Substitutions in a minibinder against a FlgD Ig-like domain

The target is a FlgD Ig-like domain-containing protein from unclassified Acidobacteriota, possibly one domain of it.

Target sequence: MSRIARGGVGRAGAACLLAALVTCGCGPSEVLRVSTLQLGRSLNPDNSVGTHTTRFKPDDTVYLSILSDEPGYGTIAVQWRLNGQVVSEATRDVSYTRDAATEFHLQNSGGFPAGTYRVDVRINGQPAGSREFRVES

Starting binder: MSLKIDEMKLERRAGERGEIELFVLLRDSKGEEHEIYQPARNLSREEMIEKAVEIIRDFLREEFGVDMSAEEILRRLRVEQ

All structures and outcomes here are computational predictions, and none comes from an assay.

1. What do Ile20→Leu in the binder's second strand and Ile36→Tyr in its third do together? Prediction: The mutant comes out far behind the starting design. Ile20 only grazes target Ser35, while Ile36 rests against target His52. With both replaced, no reliable placement on the target emerges. A bulky ring may fit poorly beside His52, but either substitution could be responsible.

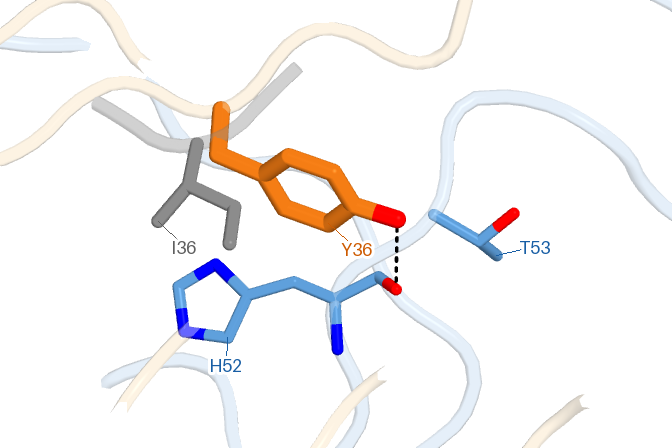
Ile36→Tyr near target His52 and Thr53, with the old side chain in gray, the new one in orange and target residues in blue. Each close-up shows one of several predicted models, with close polar atoms joined by dashes; the text counts only contacts that most of the models share.

2. How does Gln38→Leu, in the binder's third strand, fare? Prediction: It is predicted to boost binding and is carried forward. Both side chains merely brush target Thr36, Gln38 and His52, although binder Arg41 now also lies against target Asp69. The contacts explain little; perhaps nonpolar leucine suits a spot where glutamine has no hydrogen-bond partner on the target.

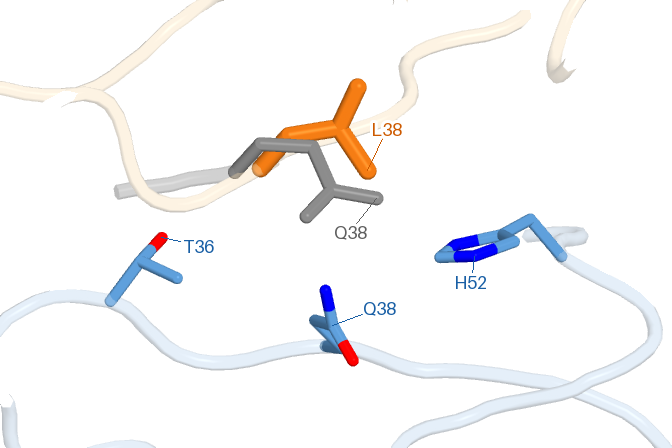
Binder Gln38→Leu beside target Thr36, Gln38 and His52.

3. What about Tyr37→Trp, next door in the same strand? Prediction: The mutant is about level with the best design so far and is not kept. Either residue makes a backbone hydrogen bond to target Gln38 and packs against target Arg131. Aromatic rings pair well with arginine, and the larger ring adds no new contact.

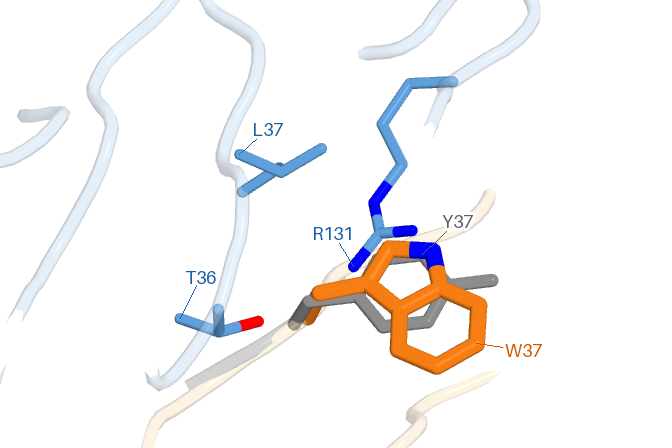
Tyr37→Trp with target Thr36, Leu37 and Arg131.

4. And if Tyr37→Trp is combined with Arg17→Gly in a binder loop? Prediction: This mutant is superior by the score, and both substitutions are kept. Trp37 preserves the tyrosine's contacts. Arg17 has a backbone hydrogen bond to target Arg33 and leans on target Ala128; glycine hardly reaches Arg33, but binder Glu16 gains contact with target Gly129. Since Trp37 alone makes no difference, the gain probably depends on Gly17, which may free the loop or remove a positive charge near Arg33.

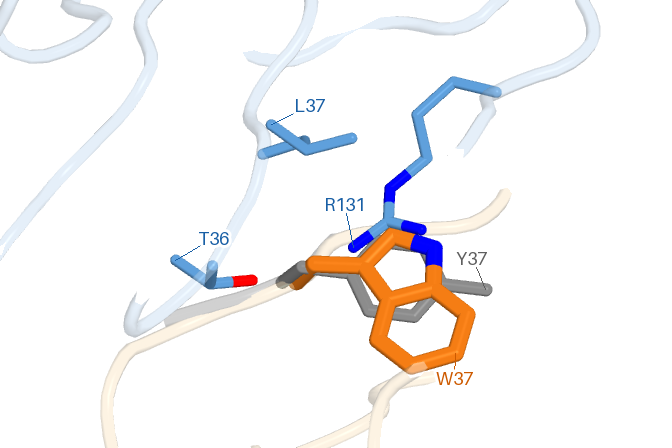
Tyr37→Trp alongside target Thr36, Leu37 and Arg131.

5. What follows from Glu21→Lys in the binder's second strand and Arg41→Asp in the loop after its third? Prediction: The pair is predicted to diminish binding sharply. Glu21 hydrogen-bonds to and packs against target Thr36, and forms a salt bridge with target Arg131. Binder Arg41 lies against target Asp69 and Glu70, with a salt bridge to the latter. The mutant has no dependable pose, plausibly because both reversals turn attraction into repulsion.

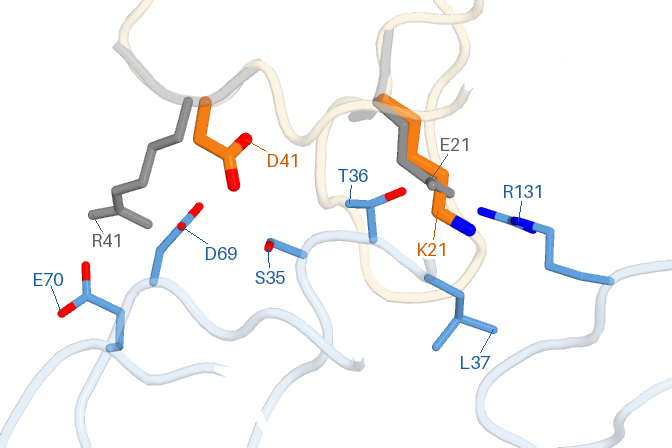
Glu21→Lys and Arg41→Asp, laid onto the earlier design's pose, with target Thr36, Asp69, Glu70 and Arg131.

6. How does the binder respond to Glu21→Gln with Glu33→Met in its third strand? Prediction: It falls far behind in the prediction. Glutamine keeps the shape of Glu21 but lacks the charge for a salt bridge with target Arg131. Glu33 makes only glancing contact with target Thr54 and Arg55. The mutant cannot be placed with confidence, so the lost charge is only a suspected cause.

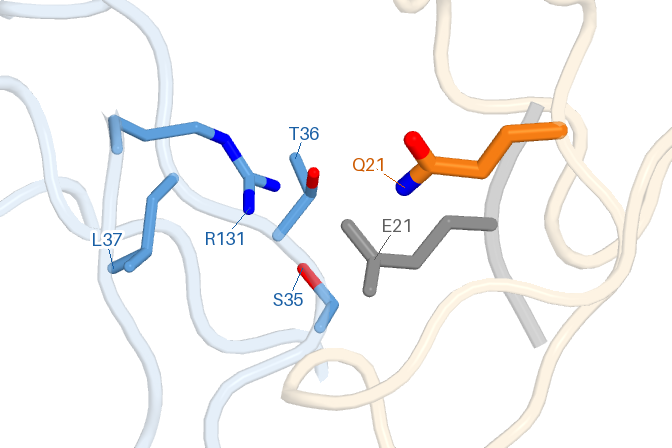
Glu21→Gln, laid onto the earlier design's pose, near target Thr36 and Arg131.

7. What happens with Glu16→Tyr in the binder's loop and Trp37→Gln in its third strand? Prediction: The result is far inferior by the score. Tyr16 spreads over target Pro127, Ala128 and Gly129, where glutamate meets only Gly129. Gln37 still touches target Arg131 but loses the backbone hydrogen bond to target Gln38. An aromatic side chain may help hold this strand in place, though the two effects cannot be separated.

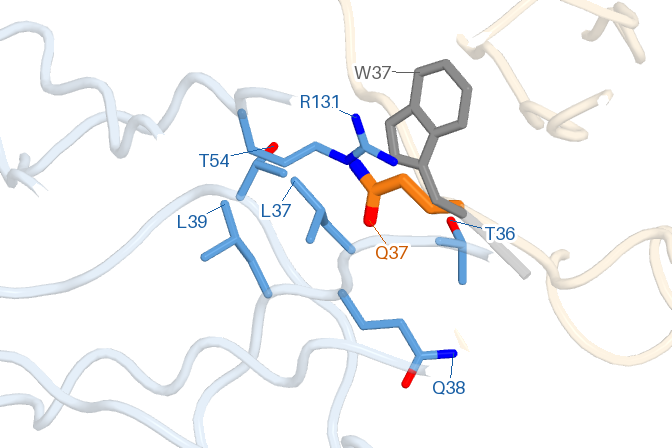
Trp37→Gln among target Leu37, Gln38, Thr54 and Arg131.

8. Where do Glu19→Met and Leu38→Glu, in the second and third strands, leave the binder? Prediction: They leave it far behind the best design so far. Met19 trades a salt bridge with target Arg33 for packing along target Val34, Ser35 and Thr36, and Glu38 hydrogen-bonds to target Gln38. Binder Arg41 gains a salt bridge to target Asp69 but comes close to the like-charged Arg33. That repulsion, or the cost of a charge at binder position 38, may outweigh the new contacts.

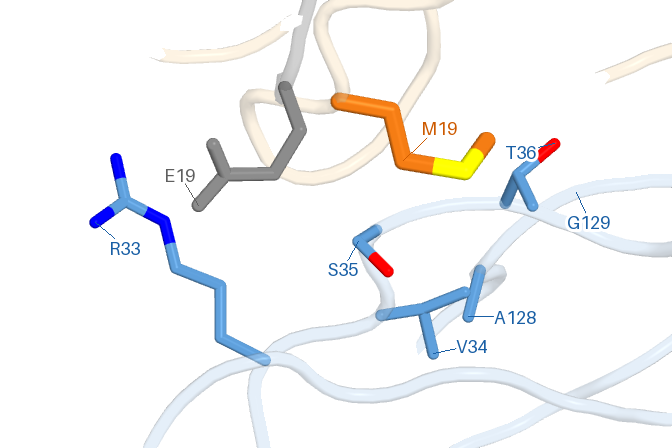
Glu19→Met near target Arg33, Val34, Ser35 and Thr36.

9. What is the effect of Glu35→Asn in the third strand and Glu63→Arg in the binder's helix? Prediction: A large drop in binding is expected. Position 35 stays at the fringe of target Thr54. Glu63 forms a salt bridge with target Arg41, whereas Arg63 sets a positive charge beside it. This repulsion is a likely cause, despite new packing on target Thr51 and a hydrogen bond to the backbone of target His52.

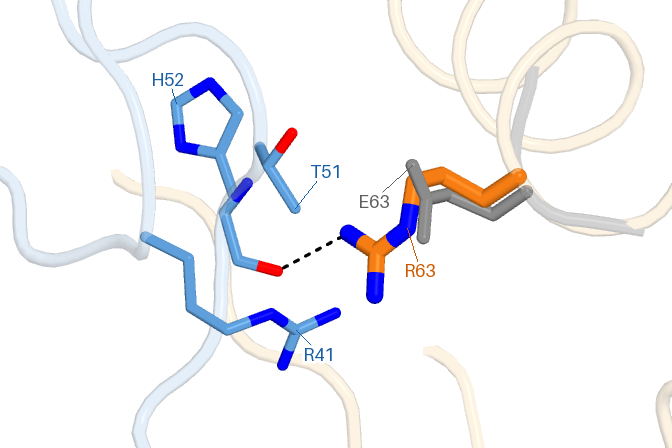
Glu63→Arg, with the old binder laid onto the new pose, beside target Arg41, Thr51 and His52.

10. How do Glu16→Met in the loop and Ile36→Val in the third strand compare? Prediction: This mutant comes out far behind. The contact of binder position 16 shifts from target Gly129 to Ala128, and Val36 meets target His52 as isoleucine does. Such small differences do not account for so large a loss.

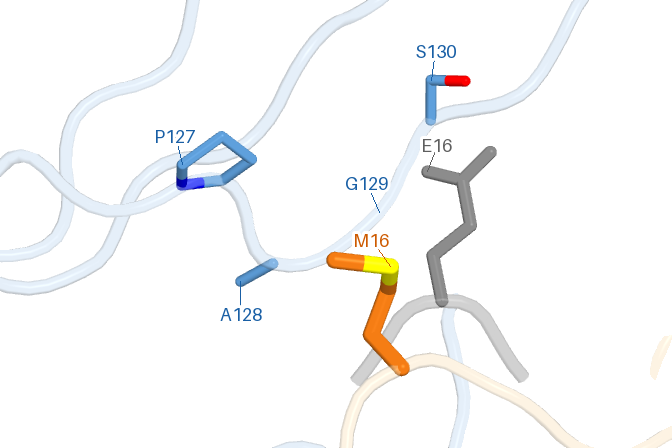
Glu16→Met by target Pro127, Ala128, Gly129 and Ser130.

11. What comes of Gly15→Asn in the binder's first strand and Leu25→Ala in its second? Prediction: The mutant comes out ahead, and both substitutions are carried forward. Gly15 has no lasting target contact, while the amide of Asn15 hydrogen-bonds to the backbone of target Val34 and Ser35. Position 25 stays off the interface. Binder Glu33 gains a backbone hydrogen bond to target Arg55, and Glu16 leaves target Gly129. The asparagine's bonds are an appealing explanation, but Ala25 could contribute indirectly.

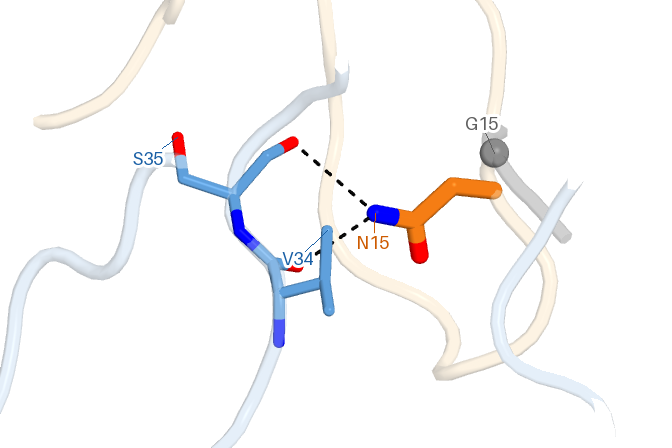
Gly15→Asn with target Val34 and Ser35.

12. How do Glu21→Gln and Glu33→Met fare on this updated binder? Prediction: They are predicted to diminish binding, though less severely than before. Gln21 keeps its contacts with target Thr36 but offers target Arg131 a hydrogen bond in place of a salt bridge. Met33 loses the backbone bond to target Arg55, and binder Glu35 loses its own to target Thr54. Weaker attraction and a loosened strand may both matter.

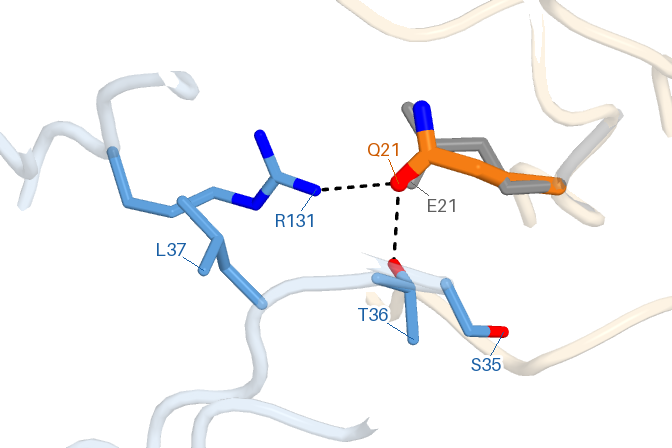
Glu21→Gln next to target Ser35, Thr36, Leu37 and Arg131.

13. What if Leu38→Ala in the third strand accompanies Glu63→Arg in the helix? Prediction: By the score, the mutant is far inferior. Ala38 no longer reaches target His52, and Arg63 again replaces a salt bridge to target Arg41 with like charges. Binder Asn15 and Glu33 lose their bonds to target Ser35 and Arg55, respectively. Two poor mutants now share Arg63, which suggests the charge matters, although neither isolates it.

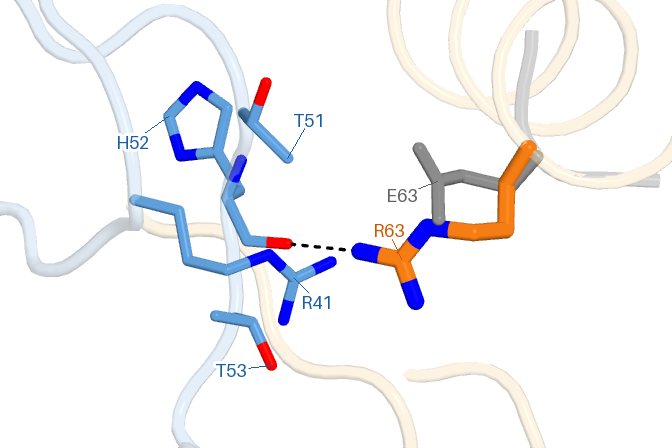
Glu63→Arg, with the old binder laid onto the new pose, near target Arg41, Thr51, His52 and Thr53.

14. What do Glu16→Ser in the loop and Ile55→Phe in the binder's helix bring? Prediction: Predicted binding falls steeply. Glu16 rests on target Ala128, which the shorter serine only skims. Phe55 packs against target His52 as isoleucine does, but binder Glu33 and Glu35 lose their backbone bonds to target Arg55 and Thr54. The larger ring may displace that strand, or serine may anchor the loop less well.

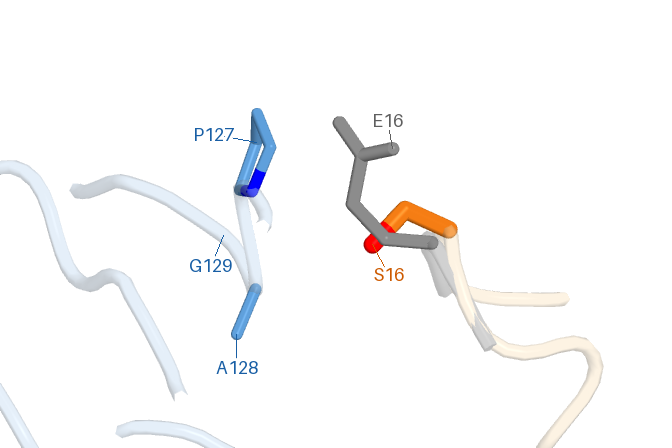
Glu16→Ser near target Pro127, Ala128 and Gly129.

15. And Ile55→Gln by itself, in the helix? Prediction: The mutant roughly ties with the best design so far and is not adopted. Packing against target His52 gives way to a hydrogen bond with it. Histidine can take either kind of partner, and here the exchange seems even.

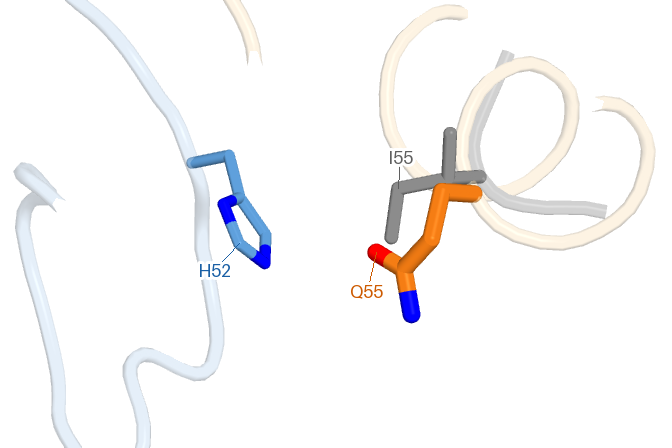
Ile55→Gln beside target His52.

16. How does the binder take Glu21→Arg in its second strand with Arg41→Tyr in the loop? Prediction: It comes out far behind, with no convincing pose. Arg21 would face the equally positive target Arg131. Tyr41 cannot replace the arginine's salt bridge to target Glu70, and the hydrogen bond to the backbone of target Asp69 is also at risk. Losing both charge pairs is the likely reason.

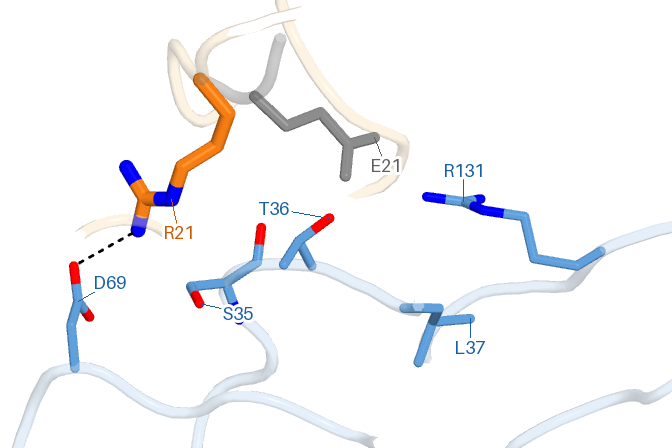
Glu21→Arg with target Thr36, Leu37, Asp69 and Arg131.

17. What results from Glu19→Arg in the second strand and Glu32→Gln in the third? Prediction: The score is about unchanged, and neither is kept. Arg19 loses the salt bridge to target Arg33 and sits near its like charge, but forms salt bridges with target Asp69 and Glu70. Gln32 still packs against target Arg55, giving up a salt bridge there while escaping repulsion from target Glu136. Gains and losses appear to cancel.

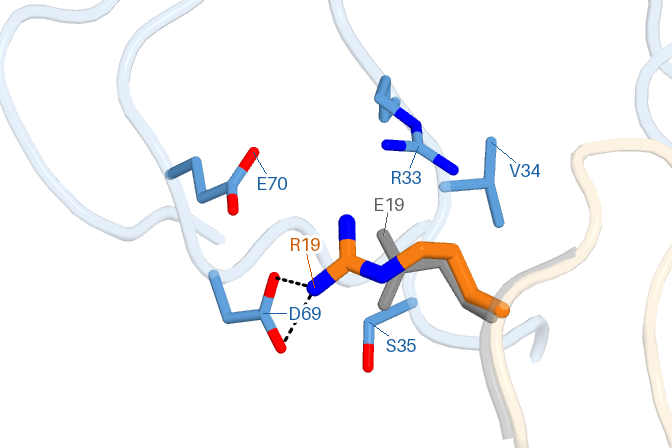
Glu19→Arg among target Arg33, Asp69 and Glu70.

18. What does Glu33→Asp do in the binder's third strand? Prediction: It comes out about even and is not retained. The backbone hydrogen bond to target Arg55 gives way to faint contact with target Thr54 and Arg55, so that bond alone seems dispensable.

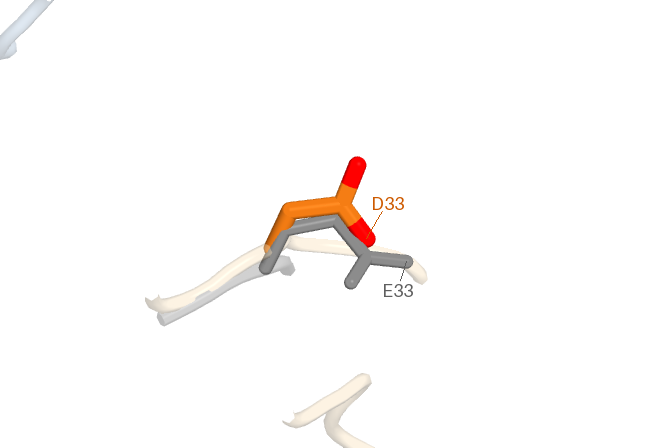
Glu33→Asp, with no target residue close enough to be drawn.

19. What about Glu16→Arg and Pro39→Tyr, in two binder loops? Prediction: The pair is predicted to diminish binding greatly. Glu16 lies against target Ala128 and Pro39 against target Leu67, but the mutant finds no trustworthy pose. Replacing a compact, rigid proline may reshape its loop, and the charge reversal at position 16 may also count.

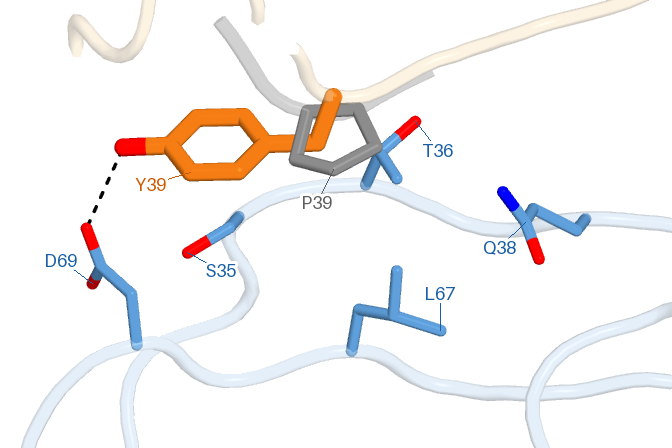
Pro39→Tyr near target Ser35, Thr36, Gln38, Leu67 and Asp69.

The best design overall is mutant 11, which carries Gly15→Asn, Arg17→Gly, Leu25→Ala, Tyr37→Trp and Gln38→Leu. It comes out far ahead of the starting design in the prediction, with a confidently modelled interface.

Final binder: MSLKIDEMKLERRANEGGEIELFVALRDSKGEEHEIWLPARNLSREEMIEKAVEIIRDFLREEFGVDMSAEEILRRLRVEQ

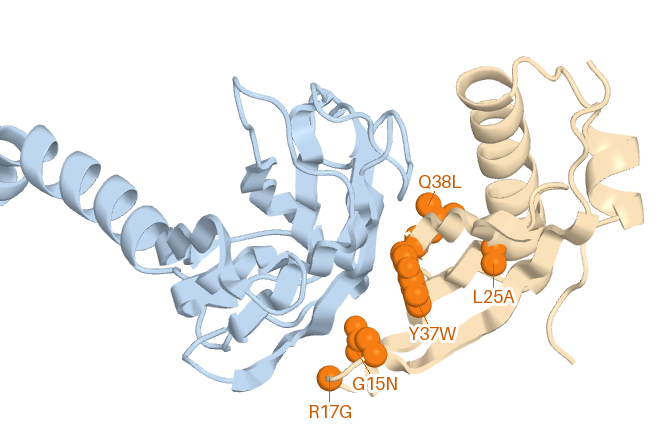
The whole final complex, with the target in pale blue, the binder in pale orange and side chains that differ from the start as orange spheres.

The predictions favor a binder with three matched charges: Glu21 facing target Arg131 and Thr36, Arg41 facing target Asp69 and Glu70, and Glu63 facing target Arg41. They also favor a third strand that makes backbone hydrogen bonds to target Thr54 and Gln38, with an aromatic residue at 37 against target Arg131, leucine at 38, and isoleucine at 36 against target His52. Binder Pro39 covers target Leu67, while Asn15, Glu16 and Gly17 suit the surface around target Arg33 to Ser35 and Ala128. There is some latitude at binder positions 19 and 32 when changed together, at 33 for aspartate and at 55 for glutamine.

The predictions disfavor removing or reversing the three matched charges, replacing binder Glu16, and putting aromatic rings at binder positions 36, 39 or 55. Each of these warnings comes from paired substitutions, so the share of any single position remains uncertain.